The starting design was an antibody Fv modelled against the divalent-cation tolerance protein CutA, where it sat across a mostly helical surface and the adjoining loops.

CutA sequence: MSARLVVLCASNSEEEARRIARAVVGKQLAACVNIVPGATSIYRWEGAIEEASEWLLLMKTTAAAYPHLEREIRALHSYSVPEIIALPIERGAESYLSWMDAGTVTGDAT

Starting Fv: VH: QVQLVQSGAEVKKPGASVKVSCKASGYNFTQLYMHWVRQAPGQGLEWMGYIYPEDGYTKYNEKFKGKATMTSDTSASTAYMELSSLRSDDTAVYYCARRGTIIAALDYWGQGTTVTVSS VL: DIVMTQSPSTLSASVGDRVTITCKASQSISDDLAWYQQKPGKAPKLLISDASSLQSGVPSRFSGSGSGTEFTLTISSLQPDDFATYFCQQYYKPPYTFGQGTKLEIK

Folding the sequences together gives this model.
Amino acid sequence: MSARLVVLCASNSEEEARRIARAVVGKQLAACVNIVPGATSIYRWEGAIEEASEWLLLMKTTAAAYPHLEREIRALHSYSVPEIIALPIERGAESYLSWMDAGTVTGDAT
Amino acid sequence: QVQLVQSGAEVKKPGASVKVSCKASGYNFTQLYMHWVRQAPGQGLEWMGYIYPEDGYTKYNEKFKGKATMTSDTSASTAYMELSSLRSDDTAVYYCARRGTIIAALDYWGQGTTVTVSS
Amino acid sequence: DIVMTQSPSTLSASVGDRVTITCKASQSISDDLAWYQQKPGKAPKLLISDASSLQSGVPSRFSGSGSGTEFTLTISSLQPDDFATYFCQQYYKPPYTFGQGTKLEIK
Repeated sequence: MSARLVVLCASNSEEEARRIARAVVGKQLAACVNIVPGATSIYRWEGAIEEASEWLLLMKTTAAAYPHLEREIRALHSYSVPEIIALPIERGAESYLSWMDAGTVTGDAT
Repeated sequence: QVQLVQSGAEVKKPGASVKVSCKASGYNFTQLYMHWVRQAPGQGLEWMGYIYPEDGYTKYNEKFKGKATMTSDTSASTAYMELSSLRSDDTAVYYCARRGTIIAALDYWGQGTTVTVSS
Repeated sequence: DIVMTQSPSTLSASVGDRVTITCKASQSISDDLAWYQQKPGKAPKLLISDASSLQSGVPSRFSGSGSGTEFTLTISSLQPDDFATYFCQQYYKPPYTFGQGTKLEIK
């Protein structure tokens, strides 16, 4: 039984966000990705405070799929240090959680 | 059976271009990245870039931007790499190799295509 | 770019020897490392993925270990068929760089 995760990822363009989302869902590395526009990111980078408009991706996946999910994001993401963090799903509707499990790879052969 | 079959050896003059093909079989061509790797005579392996055939997205090693153009024809399950403005230092063996999803390394390779640029 | 440095560049050993080849990354690559074997005139062949996972059909005398920045390929009892050049490659992030290679020569 694999833990269920929500993975947060930020992208600097809608095109990139959609490309990532389609790839990870199509490869069953995530069951679903929500893309939320309108994020304002404020962060320190190379000694300065910077601000960017971003798209937030909320990816629903499992611990078994997570290593492959992260690799896929890194293959497609434009940032050298992309935001990729996972949060455990403590509770969820059983039918939705079962749907997530069925929609993601298990890491088993074939 | 997964198989990658590349086009035959090419001899070209400086300034010409060449297009190498890589025909895939035994898996769903559109779902996996196809990578290209260069090996100059007596040298190591050098990653050139990849194409994702589903939507044609490419990512290149910066060294090869402007030199290499990667495309694919999904109806023929074939990836292509074109090298432009050939120089003698483009002489190498060029491999296609696929990247799996679970096995994320390059698990299947073409036999290689030798491109010779004679001055 | 992540620089992959292999050592040694050339290794001479006898049949039956235990040999170790190392690969060092210029920054952490987690476990995203592959080892390939290449014989003269042939395409590379994947031996190990994810630092330690042996590819199907590869003899059990091959093993990989390491994570982060330092990785090893070990052949526990060298066989004549193991004469080849060995490459590591990181696939943590593009560009997916290779080590310079280690030529294994059998005495």

Residues are numbered sequentially along each chain, not by an antibody scheme. All structures and effects on binding were computed predictions, and none was measured.

The VL domain faced CutA Arg71 and Arg74. VL Asp32 formed salt bridges with both, VL Asp50 paired with Arg71, and VL Tyr92 lay against Arg74. On the VH side, Tyr33 hydrogen-bonded to CutA Glu72, Tyr57 rested on CutA Arg19 and Leu76, and Ile102 reached CutA His68 and Val105. Each step mutated the running best and was compared with it.

## Step 1: VH K59L/I102Q, VL D32Y

With VH K59L/I102Q and VL D32Y, predicted binding was much weaker. VH Lys59 had only grazed CutA residues 75 to 77, but VH Ile102 had supplied nonpolar packing and VL Asp32 had paired with the target's arginines. A neutral tyrosine cannot make those salt bridges, a plausible cost. The variant could not be placed reliably, however, and no single mutation could be blamed.

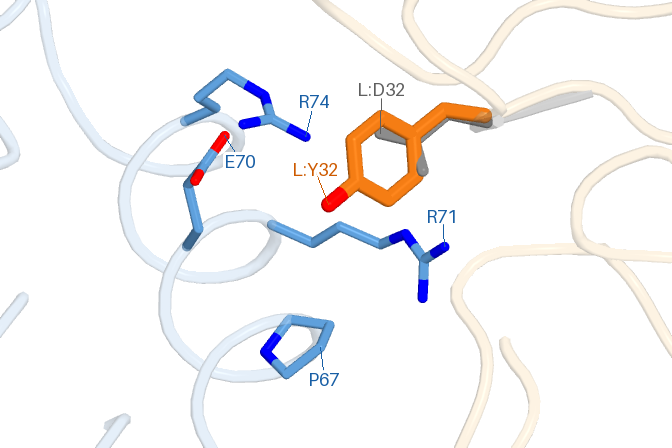
VL D32Y, laid onto the earlier design's pose near CutA Pro67, Glu70, Arg71 and Arg74, with the old side chain gray, the new one orange and target residues blue. Throughout, dashed lines are the polar contacts of just the one model drawn; a bond that most other predictions lack is treated as absent in the text.

## Step 2: VH I102G, VL D32E/K93N

Combining VH I102G with VL D32E/K93N was expected to reduce affinity sharply. Glycine removed the side chain that had met CutA His68 and Val105, glutamate kept the charge of VL Asp32 but lengthened its reach, and asparagine replaced a lysine bonded to the backbone of CutA Ser80. Any of these might have mattered, and no dependable pose emerged.

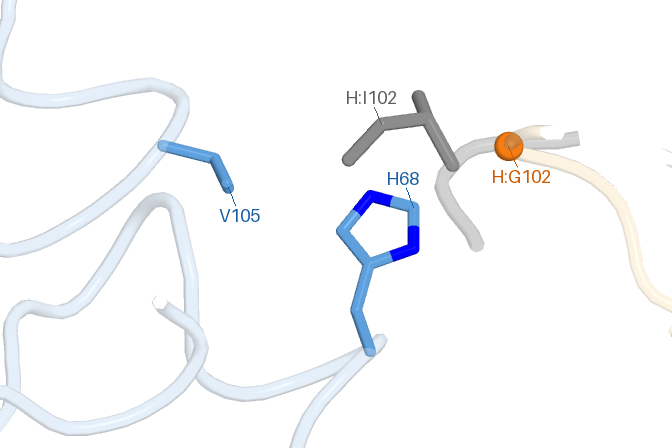
VH I102G beside CutA His68 and Val105.

## Step 3: VH I102L

The single mutation VH I102L left predicted binding about the same. At this CDR-H3 position, leucine still leaned on CutA His68 but met Ala109 instead of Val105. The site seemed to accept a differently branched hydrophobic side chain without rewarding it, and isoleucine stayed.

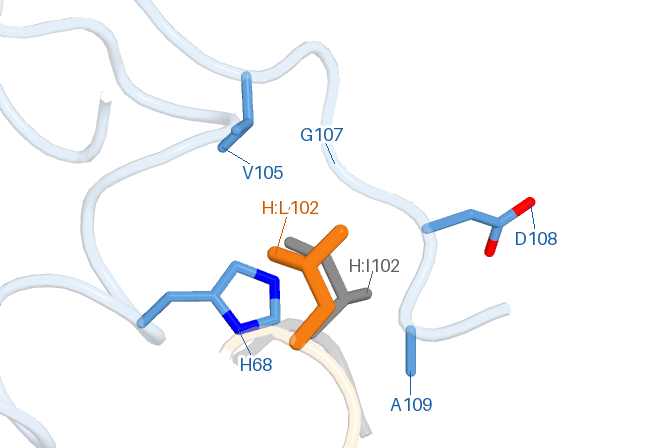
VH I102L among CutA His68, Val105, Gly107, Asp108 and Ala109.

## Step 4: VH I102F

VH I102F was level with the running best by the score. The ring kept the contacts with CutA His68 and Val105 and spread onto Leu29 and the tail from Gly107 to Ala109. Meanwhile, VL Tyr91 lost its packing against CutA Arg71. Touching more of the target brought no net benefit.

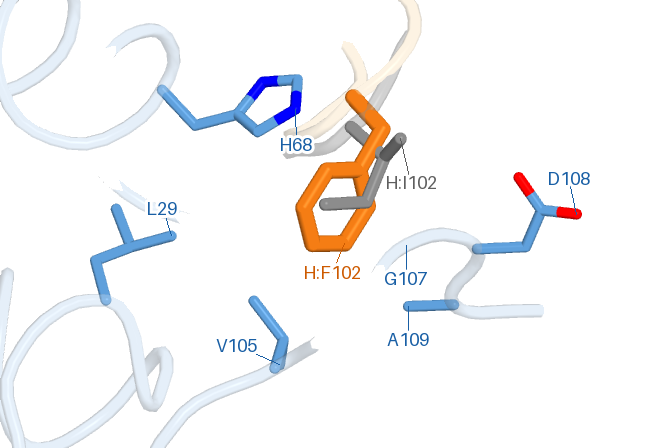
VH I102F with CutA Leu29, His68, Val105 and Gly107 to Ala109.

## Step 5: VH A104H, VL Y92R/K93L

The modelled interface deteriorated severely with VH A104H and VL Y92R/K93L. VH Ala104 had sat against CutA Arg71, VL Tyr92 against CutA Arg74, and VL Lys93 had bonded to the target backbone. Crowding by histidine and repulsion from the new arginine are possible explanations, but there was no trustworthy pose in which to check them.

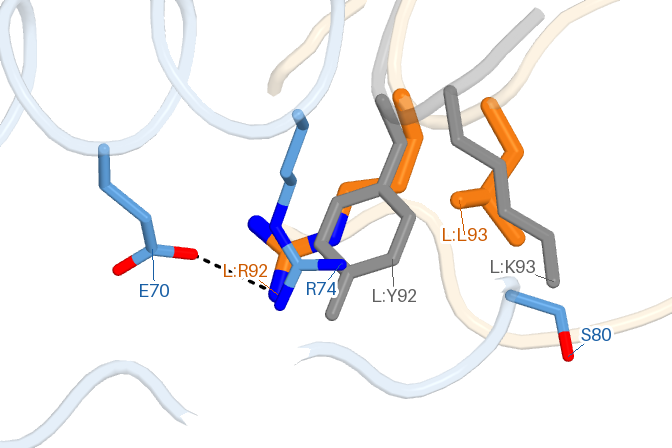
VL Y92R/K93L near CutA Glu70, Arg74 and Ser80.

## Step 6: VL Y96V

On its own, VL Y96V was expected to hurt binding badly. This CDR-L3 tyrosine had only brushed CutA Ala75, yet the valine variant had no convincing placement. Direct contacts did not explain the loss. The ring may have supported neighbouring loops or VH–VL packing in a way that a small, branched side chain could not.

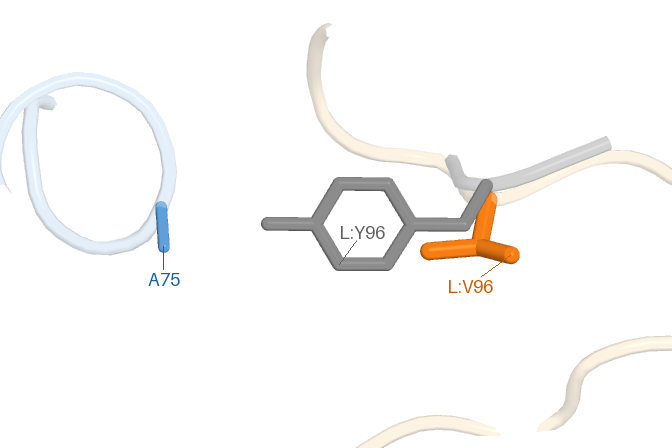
VL Y96V next to CutA Ala75.

## Step 7: VH Y33M, VL D50W/Y92D

VH Y33M with VL D50W/Y92D was inferior by the score. Methionine lay against CutA Ala75 and Leu76 but lost the tyrosine's hydrogen bond to Glu72. Tryptophan covered CutA Pro67, His68 and Arg71 at the price of a salt bridge, while the new VL Asp92 scarcely reached CutA Arg74. The new packing apparently did not repay what was lost, and the starting design remained the running best.

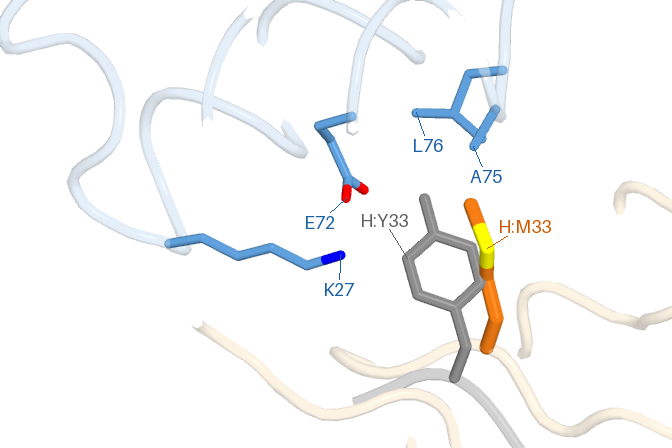
VH Y33M with CutA Lys27, Glu72, Ala75 and Leu76.

## Step 8: VH Y57F

Predicted binding was stronger with VH Y57F, which was carried forward. In CDR-H2, phenylalanine rested on CutA Arg19 and Leu76 as tyrosine had, and nearby VH Lys59 gained a hydrogen bond to the backbone of CutA His77. That bond had also appeared in steps 3 and 7 without an overall gain, so it was a doubtful explanation. Perhaps a ring without a hydroxyl better suited the leucine and the arginine's nonpolar stem.

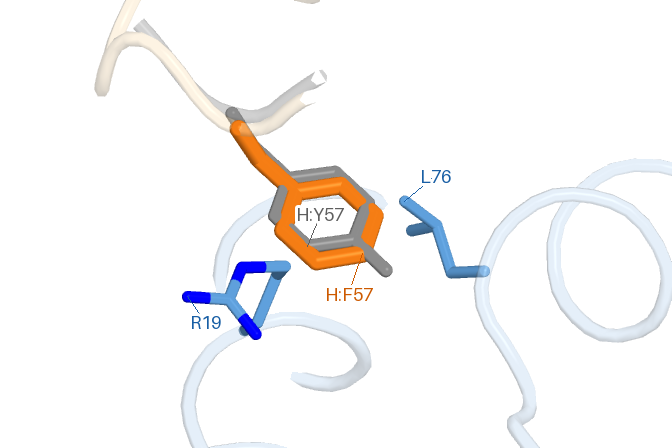
VH Y57F beside CutA Arg19 and Leu76.

## Step 9: VH I102S, VL Y91W/Y96K

Adding VH I102S and VL Y91W/Y96K made predicted binding far weaker. In the running best, VH Ile102 had touched CutA His68, Gly107 and Asp108, and VL Tyr91 had lain against CutA Arg71. Serine offered less packing surface and tryptophan needed more room, though the new pose was too uncertain to read. Given step 6, losing VL Tyr96 was also a suspect.

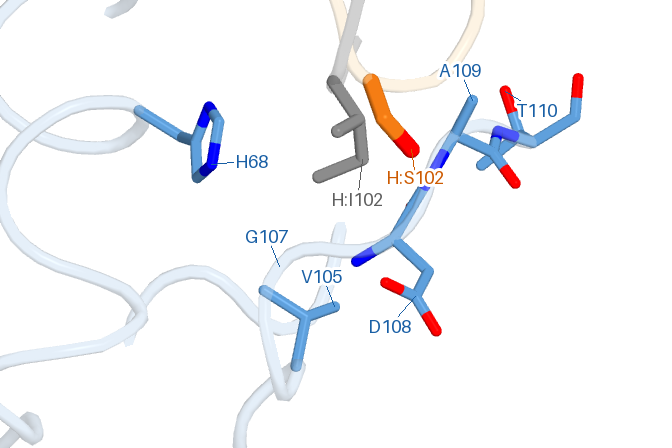
VH I102S, laid onto the earlier design's pose near CutA His68, Val105 and Gly107 to Thr110.

## Step 10: VH L32Y/Y50F, VL Y91Q

With VH L32Y/Y50F and VL Y91Q, the modelled interface improved, and all three joined the running best. VH Tyr32 grazed CutA Lys27, whereas leucine had made no lasting contact. VH Phe50 gave up a hydrogen bond to the backbone of CutA Ala75, and VL Gln91 only skimmed CutA Arg71.

The clearer gains lay elsewhere: VH Thr101 hydrogen-bonded to CutA Lys27, and VL Asp32 settled against CutA Arg71. This suggested a small adjustment of the loops, which could not be credited to any one mutation.

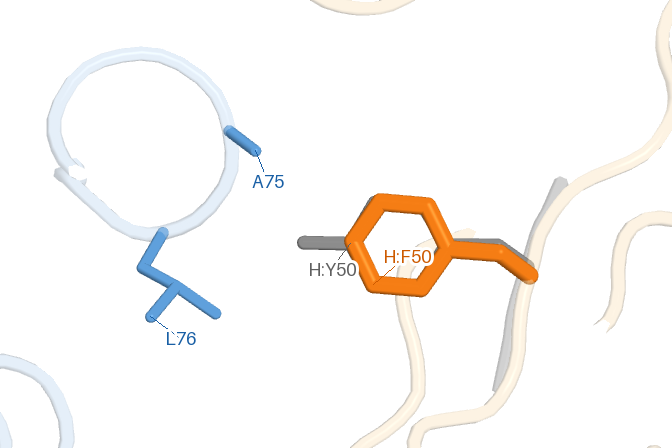
VH Y50F near CutA Ala75 and Leu76.

## Step 11: VH I102F

In this new background, VH I102F was expected neither to help nor to hurt. The ring extended beyond CutA His68 and Val105 to Leu29, Gly107 and Asp108. However, VL Asp32 lost its packing against CutA Arg71, and VH Asp107 came near the likewise negative CutA Asp108. These effects may have cancelled, and the mutation was not kept.

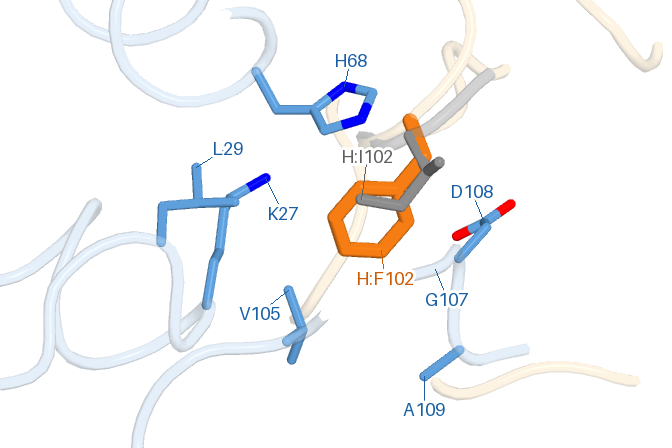
VH I102F among CutA Lys27, Leu29, His68, Val105 and Gly107 to Ala109.

## Step 12: VH Q31T

Predicted binding was essentially unchanged by VH Q31T. This CDR-H1 residue hydrogen-bonded to CutA Lys27 through its backbone both before and after, which probably explains why the swap mattered little. Glutamine stayed.

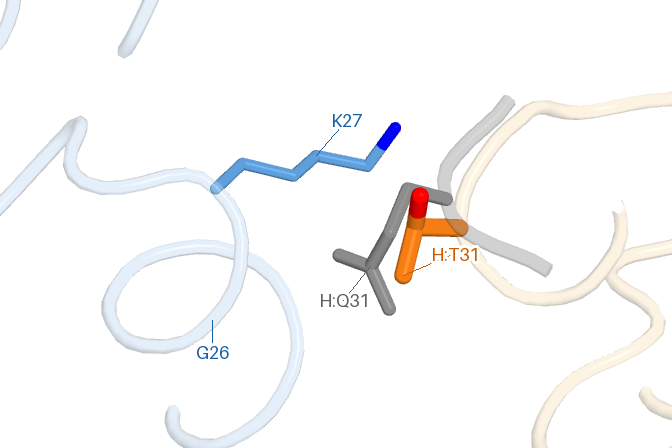
VH Q31T beside CutA Gly26 and Lys27.

## Step 13: VH R99K

VH R99K was expected to enhance affinity and became part of the running best. The CDR-H3 arginine had held a positive charge close to CutA Arg71. Lysine, also positive but smaller at its tip, made only glancing contact and probably eased the repulsion. VH Ile102 left CutA Val105, while the target's tail gained packing, with VH Tyr32 against CutA Asp108 and Ala109, and the framework residue VH Val2 against CutA Thr110.

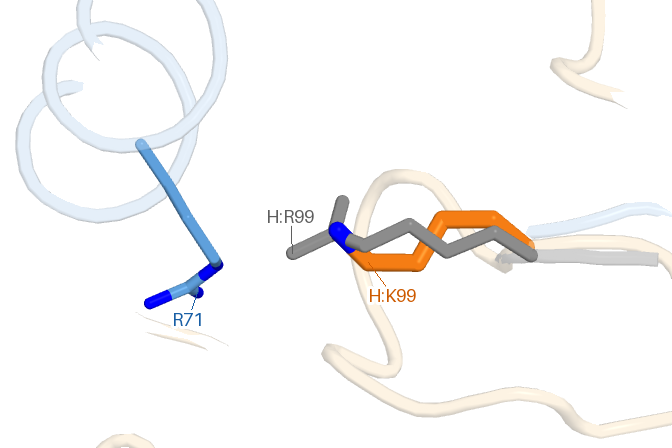
VH R99K next to CutA Arg71.

## Step 14: VH K99Q/G100H, VL D32F

VH K99Q/G100H with VL D32F was markedly inferior by the score. Glutamine, like lysine, hardly met CutA Arg71, and histidine reached CutA Thr110. Phenylalanine lay on CutA Pro67 and Arg71 but forfeited the aspartate's salt bridges. The Fv shifted, gaining other VL contacts with the target's arginines while VH lost contacts with CutA Lys27, Asp108 and Thr110. Lost charge pairing or added bulk at the glycine might have driven the move.

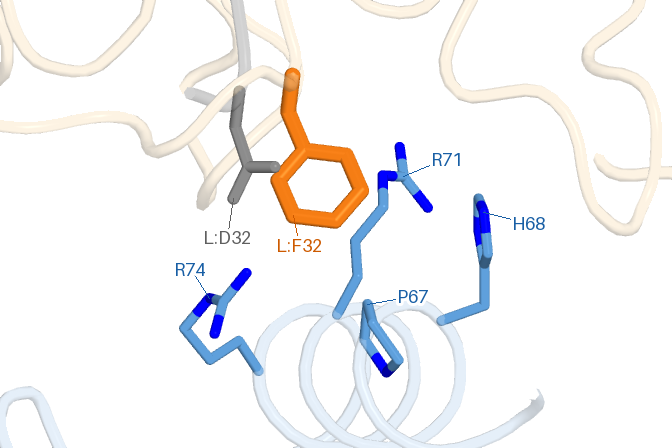
VL D32F with CutA Pro67, His68, Arg71 and Arg74.

## Step 15: VH G100N/A104Y, VL Y92W

Together, VH G100N/A104Y and VL Y92W were expected to reduce affinity greatly. Tyrosine added a hydrogen bond to the backbone of CutA Arg71, tryptophan preserved the contacts with CutA Arg74, and asparagine found no steady partner. Farther away, VH Val2 and Tyr32 lost contacts with the target's tail. Enlarging the small CDR-H3 residues may have disturbed that fit.

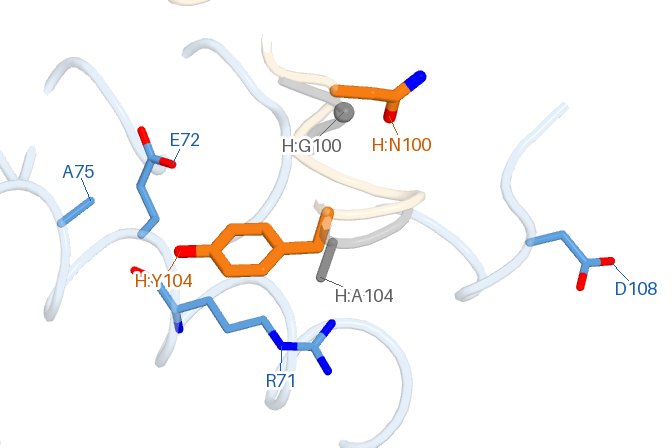
VH G100N/A104Y near CutA Arg71, Glu72, Ala75 and Asp108.

## Step 16: VH F57D

After VH F57D, predicted binding was much weaker. Aspartate formed a salt bridge with CutA Arg19 but abandoned Leu76, and hydrogen bonds from VH Gln31 to CutA Lys27 and from VH Lys59 to CutA Ala75 disappeared. Since phenylalanine and tyrosine both fared better here, aromatic packing seemed to matter more than charge pairing.

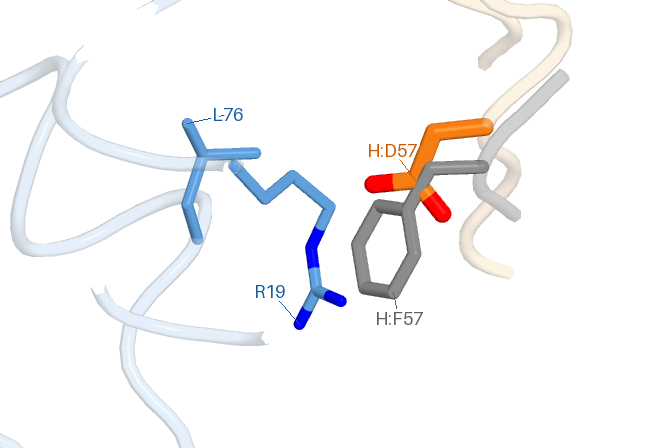
VH F57D beside CutA Arg19 and Leu76.

## What CutA wants from a binder

The overall best was the design from step 13, carrying VH L32Y/Y50F/Y57F/R99K and VL Y91Q. Its predicted binding was far stronger than that of the start, and its interface was modelled with confidence.

Final Fv: VH: QVQLVQSGAEVKKPGASVKVSCKASGYNFTQYYMHWVRQAPGQGLEWMGFIYPEDGFTKYNEKFKGKATMTSDTSASTAYMELSSLRSDDTAVYYCARKGTIIAALDYWGQGTTVTVSS VL: DIVMTQSPSTLSASVGDRVTITCKASQSISDDLAWYQQKPGKAPKLLISDASSLQSGVPSRFSGSGSGTEFTLTISSLQPDDFATYFCQQQYKPPYTFGQGTKLEIK

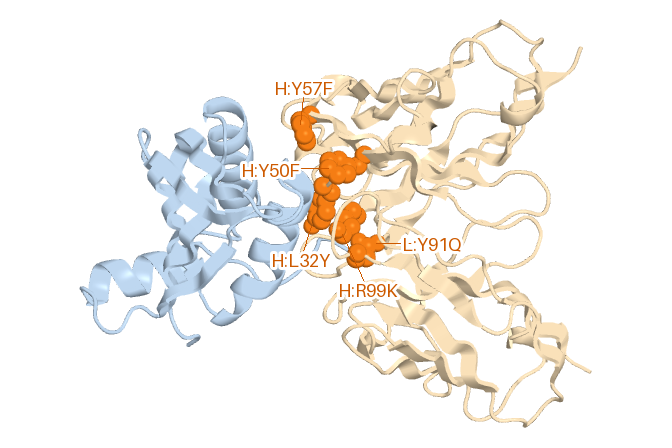
The whole final complex, with CutA pale blue, the Fv pale orange and side chains that differ from the start as orange spheres.

The predictions favor acidic side chains at VL 32 and 50, facing the Arg71 and Arg74 patch of CutA, and lysine over arginine nearby at VH 99. They favor aromatic cover of the helices: phenylalanine at VH 57 over CutA Arg19 and Leu76, tyrosine at VH 33 bonding to CutA Glu72, and tyrosine at VL 92 against CutA Arg74. In the final model, the target's tail was held by VH Tyr32 and by backbone hydrogen bonds from VH 101 to 103. At VH 102, a sizeable hydrophobic residue sufficed, with no gain from a ring.

Single mutations argue against aspartate at VH 57 and valine in place of VL Tyr96. Evidence from combined mutations is less certain, but it cautions against replacing the VL aspartates, VH Tyr33 or VL Tyr92, making VH 102 small or polar, and enlarging VH Gly100 or Ala104.